# Fitting an antibody Fv to the DNA-binding domain of a bacterial methyltransferase

The surface this antibody covers is built around the target's N-terminal helix and the loop that follows it, with charged side chains from further along the sequence lying alongside. The target is a bacterial protein containing a methylated-DNA-[protein]-cysteine S-methyltransferase DNA-binding domain. All structures and binding outcomes here are computed predictions, not measurements.

Target sequence: MILTVVSQIPYAKVATYGQIARLAGLPQHARLVGRVLSHLEENTDIPWYRVINAQAKISLNKLDSSGQNIQQQKLIQEGIVLDGDRVDLKRYQWDGWV

Starting Fv: VH: QVQLQESGPGLVKPSETLSLTCTVSGFSISLYNLHWVRQAPGKGLEWLGVILLSGITFYNTPFTSRLTISVDTSKNQFSLKLSSVTAADTAVYYCARENDRTFLHWGQGTLVTVSS VL: EIVLTQSPDFQSVTPKEKVTITCRASQSVEFDLHWYQQKPDQSPKLLIKHISVLESGIPSRFSGSGSGTDFTLTINSLEAEDAATYYCQQSKSRPWTFGQGTKLEIK

Folding the sequences together gives this model.
């Protein structure tokens, strides 16, 4: 259910942990979303990097072998413009299944 | 290696149920959204439907009353049943795995002919 | 339902020429527009995803562009093996739909 919702976030769009939790039928369980995503395997096709916190900030600190933030690099590769570690939700937030 | 292979009868009589199985290898079907697409001879591609990794299904509008997509995780297979077929259902049927809303991996396709 | 209309339906071209194929959507599909190549008796092959992202292993002579409702597949210097039918596909809204196809022949 959580992973099914995350799998539906479109290319070049983002969603907040709270948004994912609500769409999965688990309102107020935003931390459970973070826990589920943290257990994903390294080579997953689930677009976990499109999930950000309520302040529109990249919340994962994992770095690649060259010292770059993995989540940030994946978002940049999709053409999402970041202001530091923040994403403009007005521009990039997924409108959900509706 | 990711592989998908369609199987099932190549000939189905009108009014009967077309039944196909997609056998997959190189991935677990419980982790992916899985689709069926068909192509009538000499015609374009037509999306039939999807089963999401949660088991939720969506079917293309003309097929909502006739189409069933299901999964057997123990066999790493998913299937298509299309009831009440007519000659218009003659096509090559493909199974496909979704990758970020695209179809990167397809089966080889299987021709199903609806004829008396 | 989002209708995708390709143009032209058919084109006969000589090797080394630049070929463009257009796809017009009846409503915005944002970035969820993809291109496939299909040769006779084969499964479709993903060429370009999300308007302009070249799939791994696809030659660099293929490119995609466009936005919103109007999209273009370009083959910069046509090769003989590029003779095929090309389809655009949208995944913005269910039901997912394909264009009617564009058949390219090599002269």

Binder residues are labelled VH or VL and numbered sequentially along each chain, with no antibody numbering scheme.

At the start, VH Leu52, Leu53 and Ser54 in CDR-H2 gather around target Leu3 and Thr4. Further along the helix, VH Asn33 hydrogen-bonds to target Ser7, while VH Arg101 and VL Arg94 bond to target Gln8. VL Phe31 and His50 lie against target Tyr11 in the loop. Salt bridges join VH Arg97 to target Asp45 and VH Asp100 to target Arg50. Each step modifies the working design, meaning the best one so far, and is compared with it.

## Step 1: VL F31L and K92R

According to the prediction, the VL F31L plus K92R variant binds the target better than the starting design. In CDR-L3, VL Lys92 only grazes target Asp95, whereas arginine forms a salt bridge with it, plausibly through its longer reach and broad guanidinium group. In CDR-L1, the smaller VL Leu31 keeps target Tyr11 but loses Ala12. The salt bridge is the likelier source of the gain, though neither replacement is tested alone. Both go into the working design.

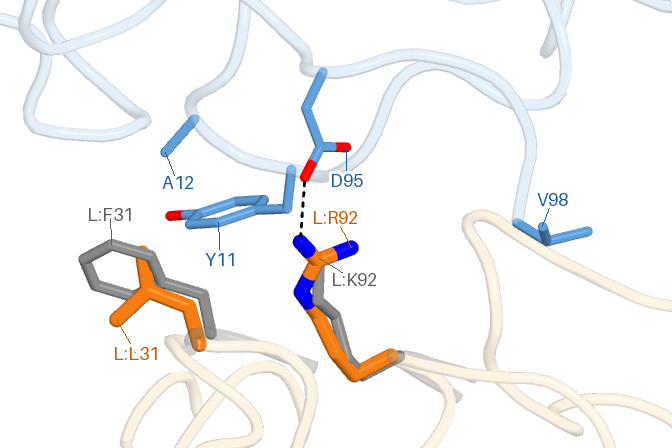
VL F31L and K92R beside target Tyr11, Ala12, Asp95 and Val98, with old side chains gray, new ones orange and target residues blue. Here and below, any dashes link polar atoms that lie close in one sampled model; the text follows the consensus of the predictions, so the two can differ.

## Step 2: VH L52Y with VL L31Y and D32G

In the modelled complex, the variant with VH L52Y, VL L31Y and VL D32G binds more favorably than the working design. VH Tyr52 keeps the leucine's packing against target Thr4 and Trp97 and adds Gln8. VL Tyr31 puts a ring back over target Tyr11 and Ala12, and VL Gly32 gives up only a glancing touch on target Pro10.

The surroundings shift too. VH Glu98 gains a hydrogen bond to target Gln8 as VL Arg94 loses one. VH Ser54 trades packing on target Thr4 for another hydrogen bond to it, and now rests against target Met1. Broader aromatic coverage may explain the gain, but the credit belongs to the set, and all three are carried forward.

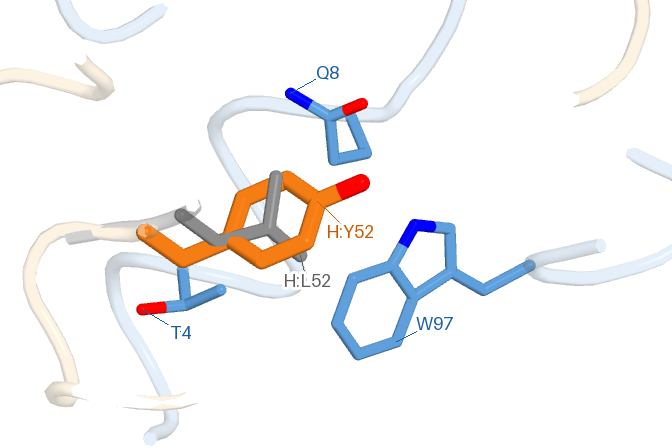
VH L52Y with target Thr4, Gln8 and Trp97.

## Step 3: VH Y52F, R97Y and D100E

VH Y52F, R97Y and D100E leave the predicted hold on the target far looser. The variant cannot be placed reliably, so only the old contacts offer clues. Tyrosine cannot replace the salt bridge from VH Arg97 to target Asp45. A longer acid at VH 100 might fit target Arg50 less well or move toward the like-charged target Glu78, and VH Phe52 lacks a hydroxyl. Any of these could contribute, and none is kept.

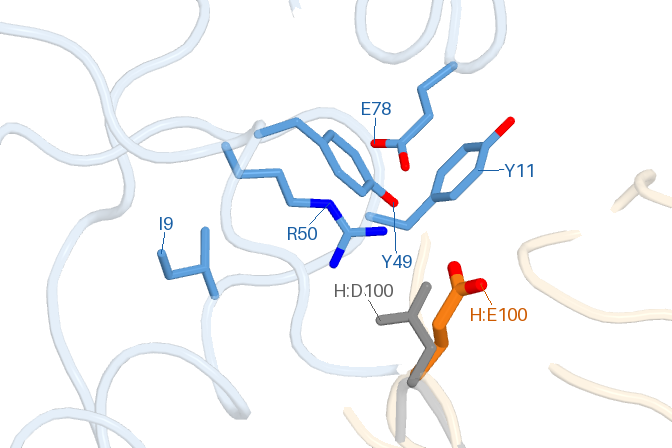
VH D100E laid onto the earlier design's pose, with target Ile9, Tyr11, Tyr49, Arg50 and Glu78.

## Step 4: VH S54G

With VH S54G, computed binding is about flat against the working design. Serine packs against target Met1 and bonds twice to Thr4, while glycine hardly reaches that threonine. Elsewhere, VH Arg101 loses a bond to target Gln8 and VL Val53 leaves target Tyr11. New backbone hydrogen bonds, from VH Leu53 to target Thr4 and from VL Arg94 to target Val98, may compensate. Serine stays.

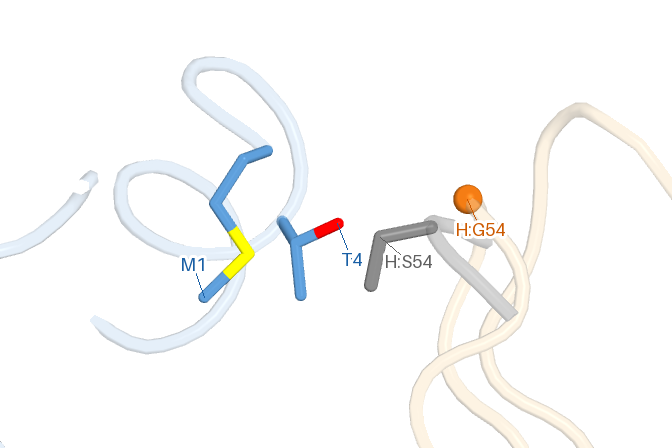
VH S54G with target Met1 and Thr4.

## Step 5: VH I56F

VH I56F leaves the Fv an about equally good binder in the prediction. VH Ile56, in CDR-H2, leans on target Met1, and phenylalanine finds no lasting contact. That touch on the target's terminus therefore seems to be worth little. The replacement is not adopted.

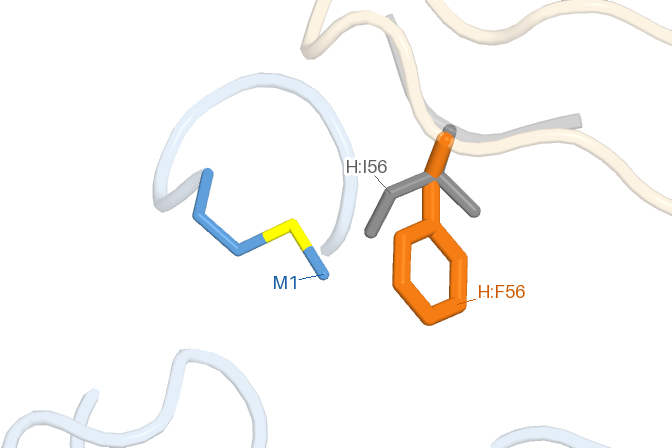
VH I56F with target Met1.

## Step 6: VH Y32H, N33D and L53V

Honestly, the VH Y32H, N33D and L53V mutant looks like a large setback for predicted binding. No dependable bound structure emerges. In the working design, VH Tyr32 packs against and hydrogen-bonds to target Asp45, VH Asn33 bonds to target Ser7, and VH Leu53 covers target Leu3 and Thr4. Shortening two of these and charging the third could disturb several anchors at once. All three replacements are dropped.

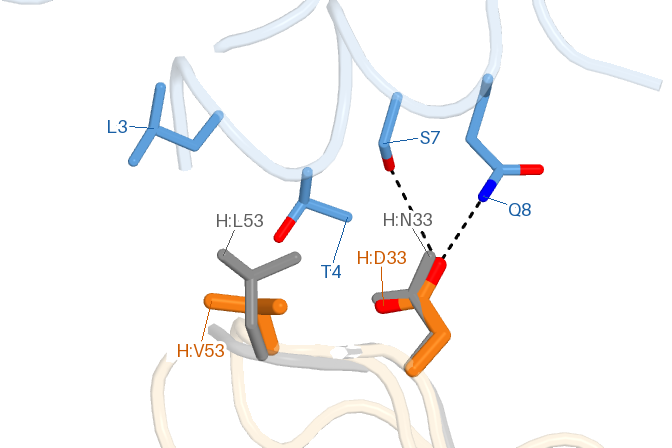
VH N33D and L53V with target Leu3, Thr4, Ser7 and Gln8.

## Step 7: VH Y32L and N33Q

The prediction has the VH Y32L plus N33Q variant binding worse than the working design. In CDR-H1, VH Gln33 still bonds to target Ser7, but VH Leu32, with neither ring nor hydroxyl, lets go of target Asp45. Hydrogen bonds from VH Ser54 to target Thr4 and from VH Arg101 to target Gln8 also disappear. Losing the tyrosine is the obvious suspect, although the longer glutamine could be nudging its neighbours. The pair is discarded.

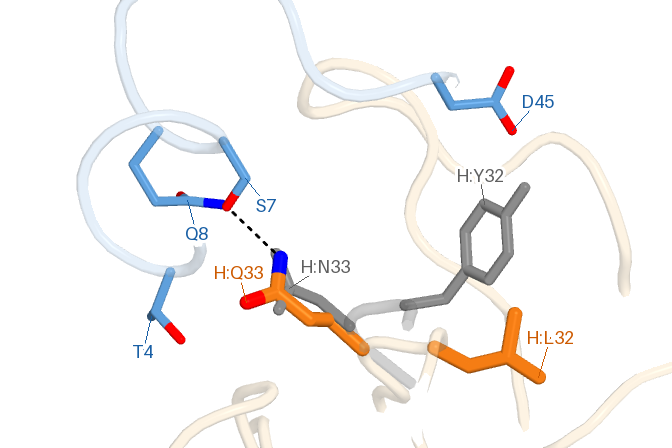
VH Y32L and N33Q with target Thr4, Ser7, Gln8 and Asp45.

## Step 8: VH S54F

Modelled with the target, the VH S54F variant binds far less favorably than the working design. Both of serine's hydrogen bonds to target Thr4 go, and the ring merely brushes target Met1, Leu3 and Thr4. VL Arg94 also stops packing against target Val98. Since glycine is tolerated here, the missing hydroxyl is unlikely to be the whole story. More probably, a bulky ring keeps CDR-H2 from seating against the helix. Serine is retained.

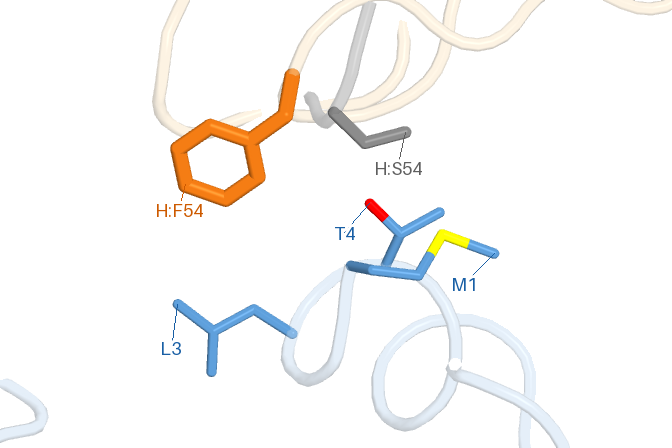
VH S54F with target Met1, Leu3 and Thr4.

## Step 9: VH R101T with VL H50A

VH R101T and VL H50A loosen the Fv's expected grip. In CDR-H3, VH Arg101 hydrogen-bonds to both backbone and side chain of target Gln8 and lies against Pro10, whereas the short threonine only skims target Ser7 and Gln8. In CDR-L2, VL Ala50 still contacts target Tyr11, as the histidine does. This points toward lost reach or charge at VH 101, without clearing the alanine. Neither is kept.

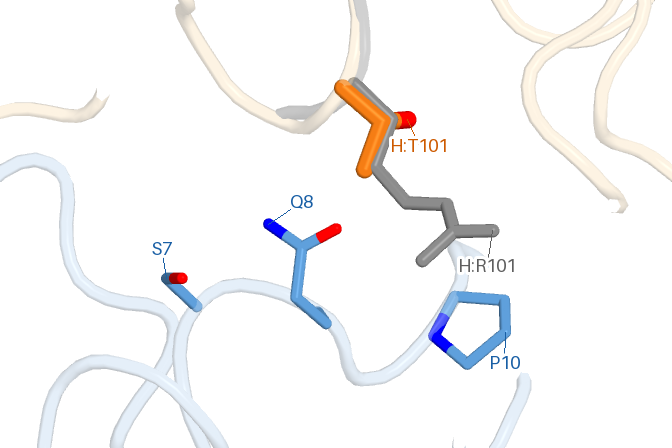
VH R101T with target Ser7, Gln8 and Pro10.

## Step 10: VH D100N with VL H50Y and R94G

With VH D100N, VL H50Y and VL R94G, predicted binding is sharply down. VH Asn100 escapes the like charge of target Glu78 and hydrogen-bonds to target Arg50 and the backbone of Ser7 and Ile9, but the salt bridge is gone. VL Gly94 forfeits arginine's packing on target Trp97 and Val98, while VL Tyr50 stays on target Tyr11. VH Tyr32 and Arg101 lose bonds to target Asp45 and Gln8, respectively. The new hydrogen bonds apparently cannot cover these losses, and the working design stands.

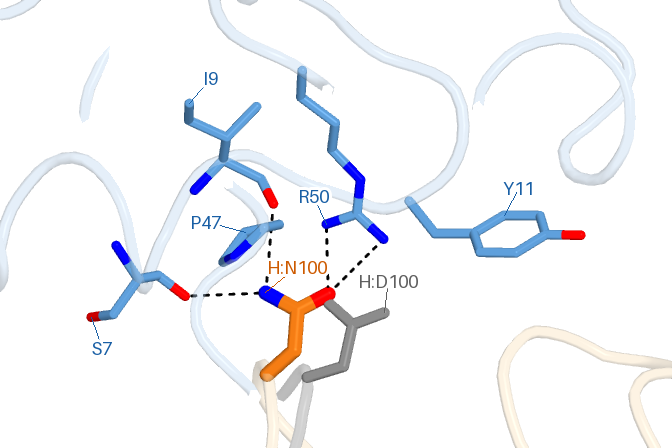
VH D100N with target Ser7, Ile9, Tyr11, Pro47 and Arg50.

## Step 11: VH T102Y

VH T102Y gives a binder of much the same predicted strength. Neither side chain at this CDR-H3 position makes a persistent target contact, so the ring seems to have nothing to grip. VL Val53 comes off target Tyr11 at no evident cost. Threonine stays.

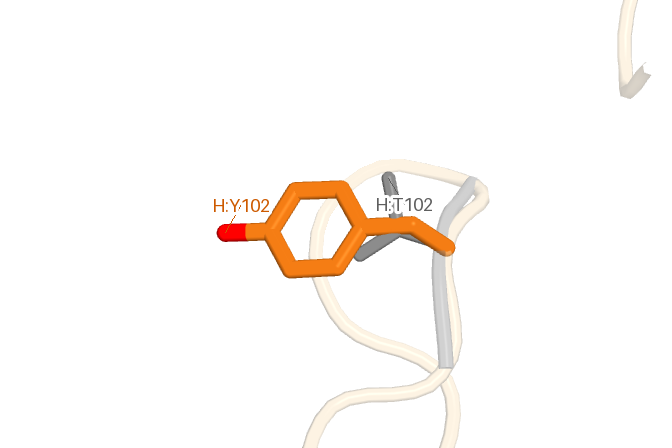
VH T102Y, with no target residue near enough to be drawn.

## Step 12: VH S54F with VL Y31F

Frankly, the VH S54F plus VL Y31F mutant looks like a move backward in predicted binding. VH Phe54 again sacrifices the hydrogen bonds to target Thr4 and scarcely meets Met1, and VH Arg101 loses a bond to target Gln8. VL Phe31 covers target Tyr11 and Ala12 just as tyrosine does. Given step 8, VH S54F is the probable cause, though the contacts don't explain why the drop is smaller here. Both are left out.

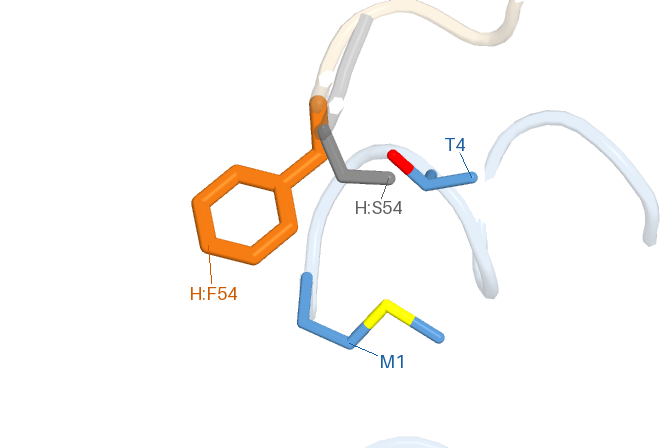
VH S54F with target Met1 and Thr4.

## Step 13: VH S54Q with VL R94V

The VH S54Q plus VL R94V variant is predicted to bind worse than the working design. VH Gln54 keeps the packing on target Met1 and a bond to Thr4, and hydrogen-bonds to the target backbone from Met1 through Thr4. VH Asn99 also gains a bond to target Asp45. However, VL Val94 loses arginine's packing against target Trp97 and only grazes Val98. That loss, or the cost of pinning down and desolvating a flexible glutamine, may outweigh the added bonds. Neither replacement is adopted.

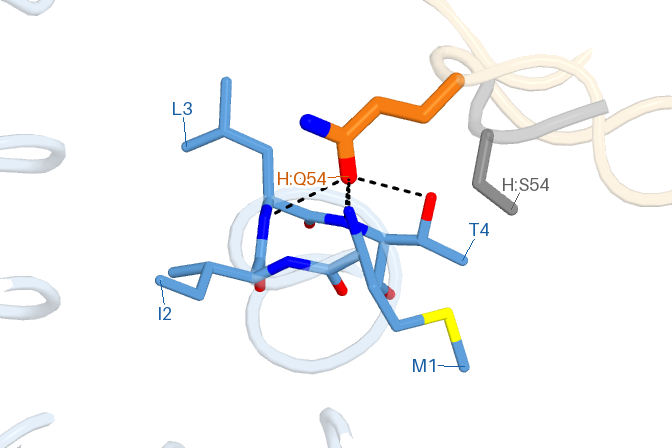
VH S54Q with target Met1, Ile2, Leu3 and Thr4.

## Step 14: VH R101K

In the computed complex, the VH R101K variant binds more favorably than the working design. Lysine keeps the hydrogen bond to the backbone of target Gln8. It gives up arginine's bond to that side chain and its contact with target Pro10, and packs against Gln8 instead. The gain belongs to this replacement alone, although the contacts don't make the reason obvious. A slimmer cation may simply fit the end of the helix more easily. Lysine is carried forward.

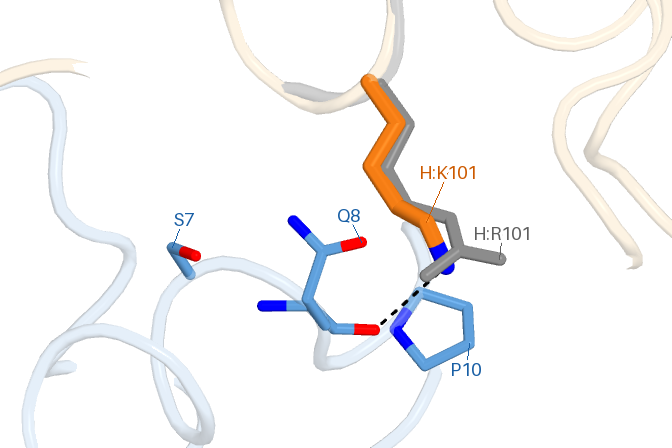
VH R101K with target Ser7, Gln8 and Pro10.

## Step 15: VH L53I and S54H with VL R92Y

VH L53I, VH S54H and VL R92Y leave the modelled hold much looser. There is no trustworthy bound arrangement to inspect. Tyrosine removes the charge that pairs VL Arg92 with target Asp95, histidine puts another ring at VH 54, and a β-branched VH Ile53 may sit differently on target Leu3 and Thr4. Their effects cannot be separated, and none is kept.

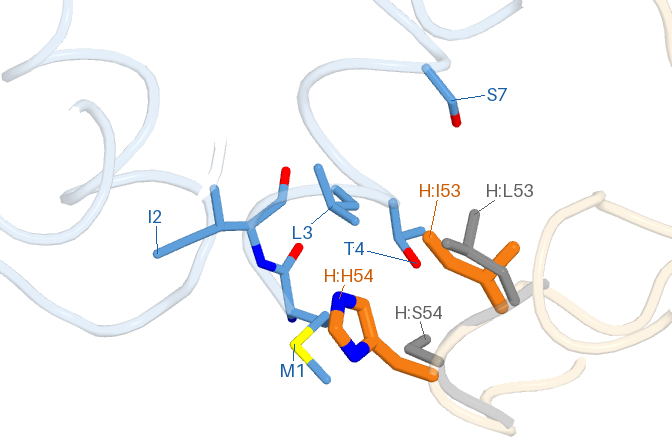
VH L53I and S54H laid onto the earlier design's pose, with target Met1, Ile2, Leu3, Thr4 and Ser7.

## The resulting design

The best design is the one from step 14, predicted to bind far better than the start and with a confidently modelled interface. Relative to the starting Fv, it carries VH L52Y and R101K, and VL F31Y, D32G and K92R.

Final Fv: VH: QVQLQESGPGLVKPSETLSLTCTVSGFSISLYNLHWVRQAPGKGLEWLGVIYLSGITFYNTPFTSRLTISVDTSKNQFSLKLSSVTAADTAVYYCARENDKTFLHWGQGTLVTVSS VL: EIVLTQSPDFQSVTPKEKVTITCRASQSVEYGLHWYQQKPDQSPKLLIKHISVLESGIPSRFSGSGSGTDFTLTINSLEAEDAATYYCQQSRSRPWTFGQGTKLEIK

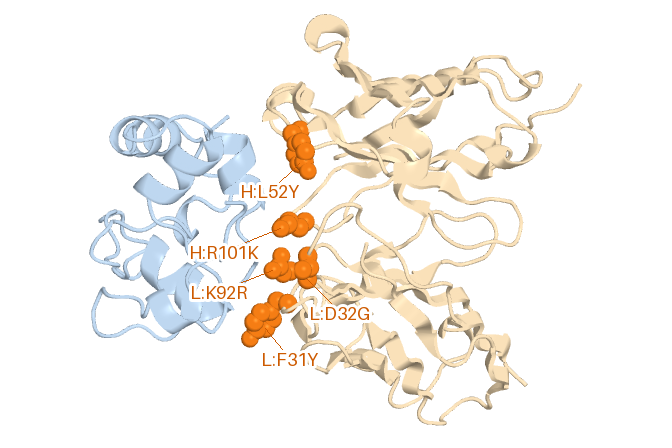
The whole final complex, with the target pale blue, the binder pale orange and side chains that differ from the start as orange spheres.

## What this target wants from a binder

Along the helix, the predictions favor tyrosine at VH 52 and leucine at VH 53 to cover target Leu3, Thr4 and Gln8, with VH Asn33 and Glu98 bonding to target Ser7 and Gln8. They also favor a small residue at VH 54, and lysine over arginine at VH 101. These last two preferences are the firmest, because single replacements support them.

Around the helix, the favored design pairs opposite charges: VH Arg97 with target Asp45, VH Asp100 with target Arg50, and VL Arg92 with target Asp95. It also places VH Tyr32 on target Asp45 and an aromatic ring at VL 31 over target Tyr11 and Ala12. The evidence for these comes from grouped replacements, so their individual weights are uncertain.

The predictions argue against rings at VH 54 and against combinations that remove a salt bridge, replace VH Tyr32, or put short side chains at VH 101 or VL 94. Extra aromatic bulk at VH 56 or 102 brings no predicted benefit, and added hydrogen bonds are no guarantee of a gain when packing or charge pairing is lost elsewhere.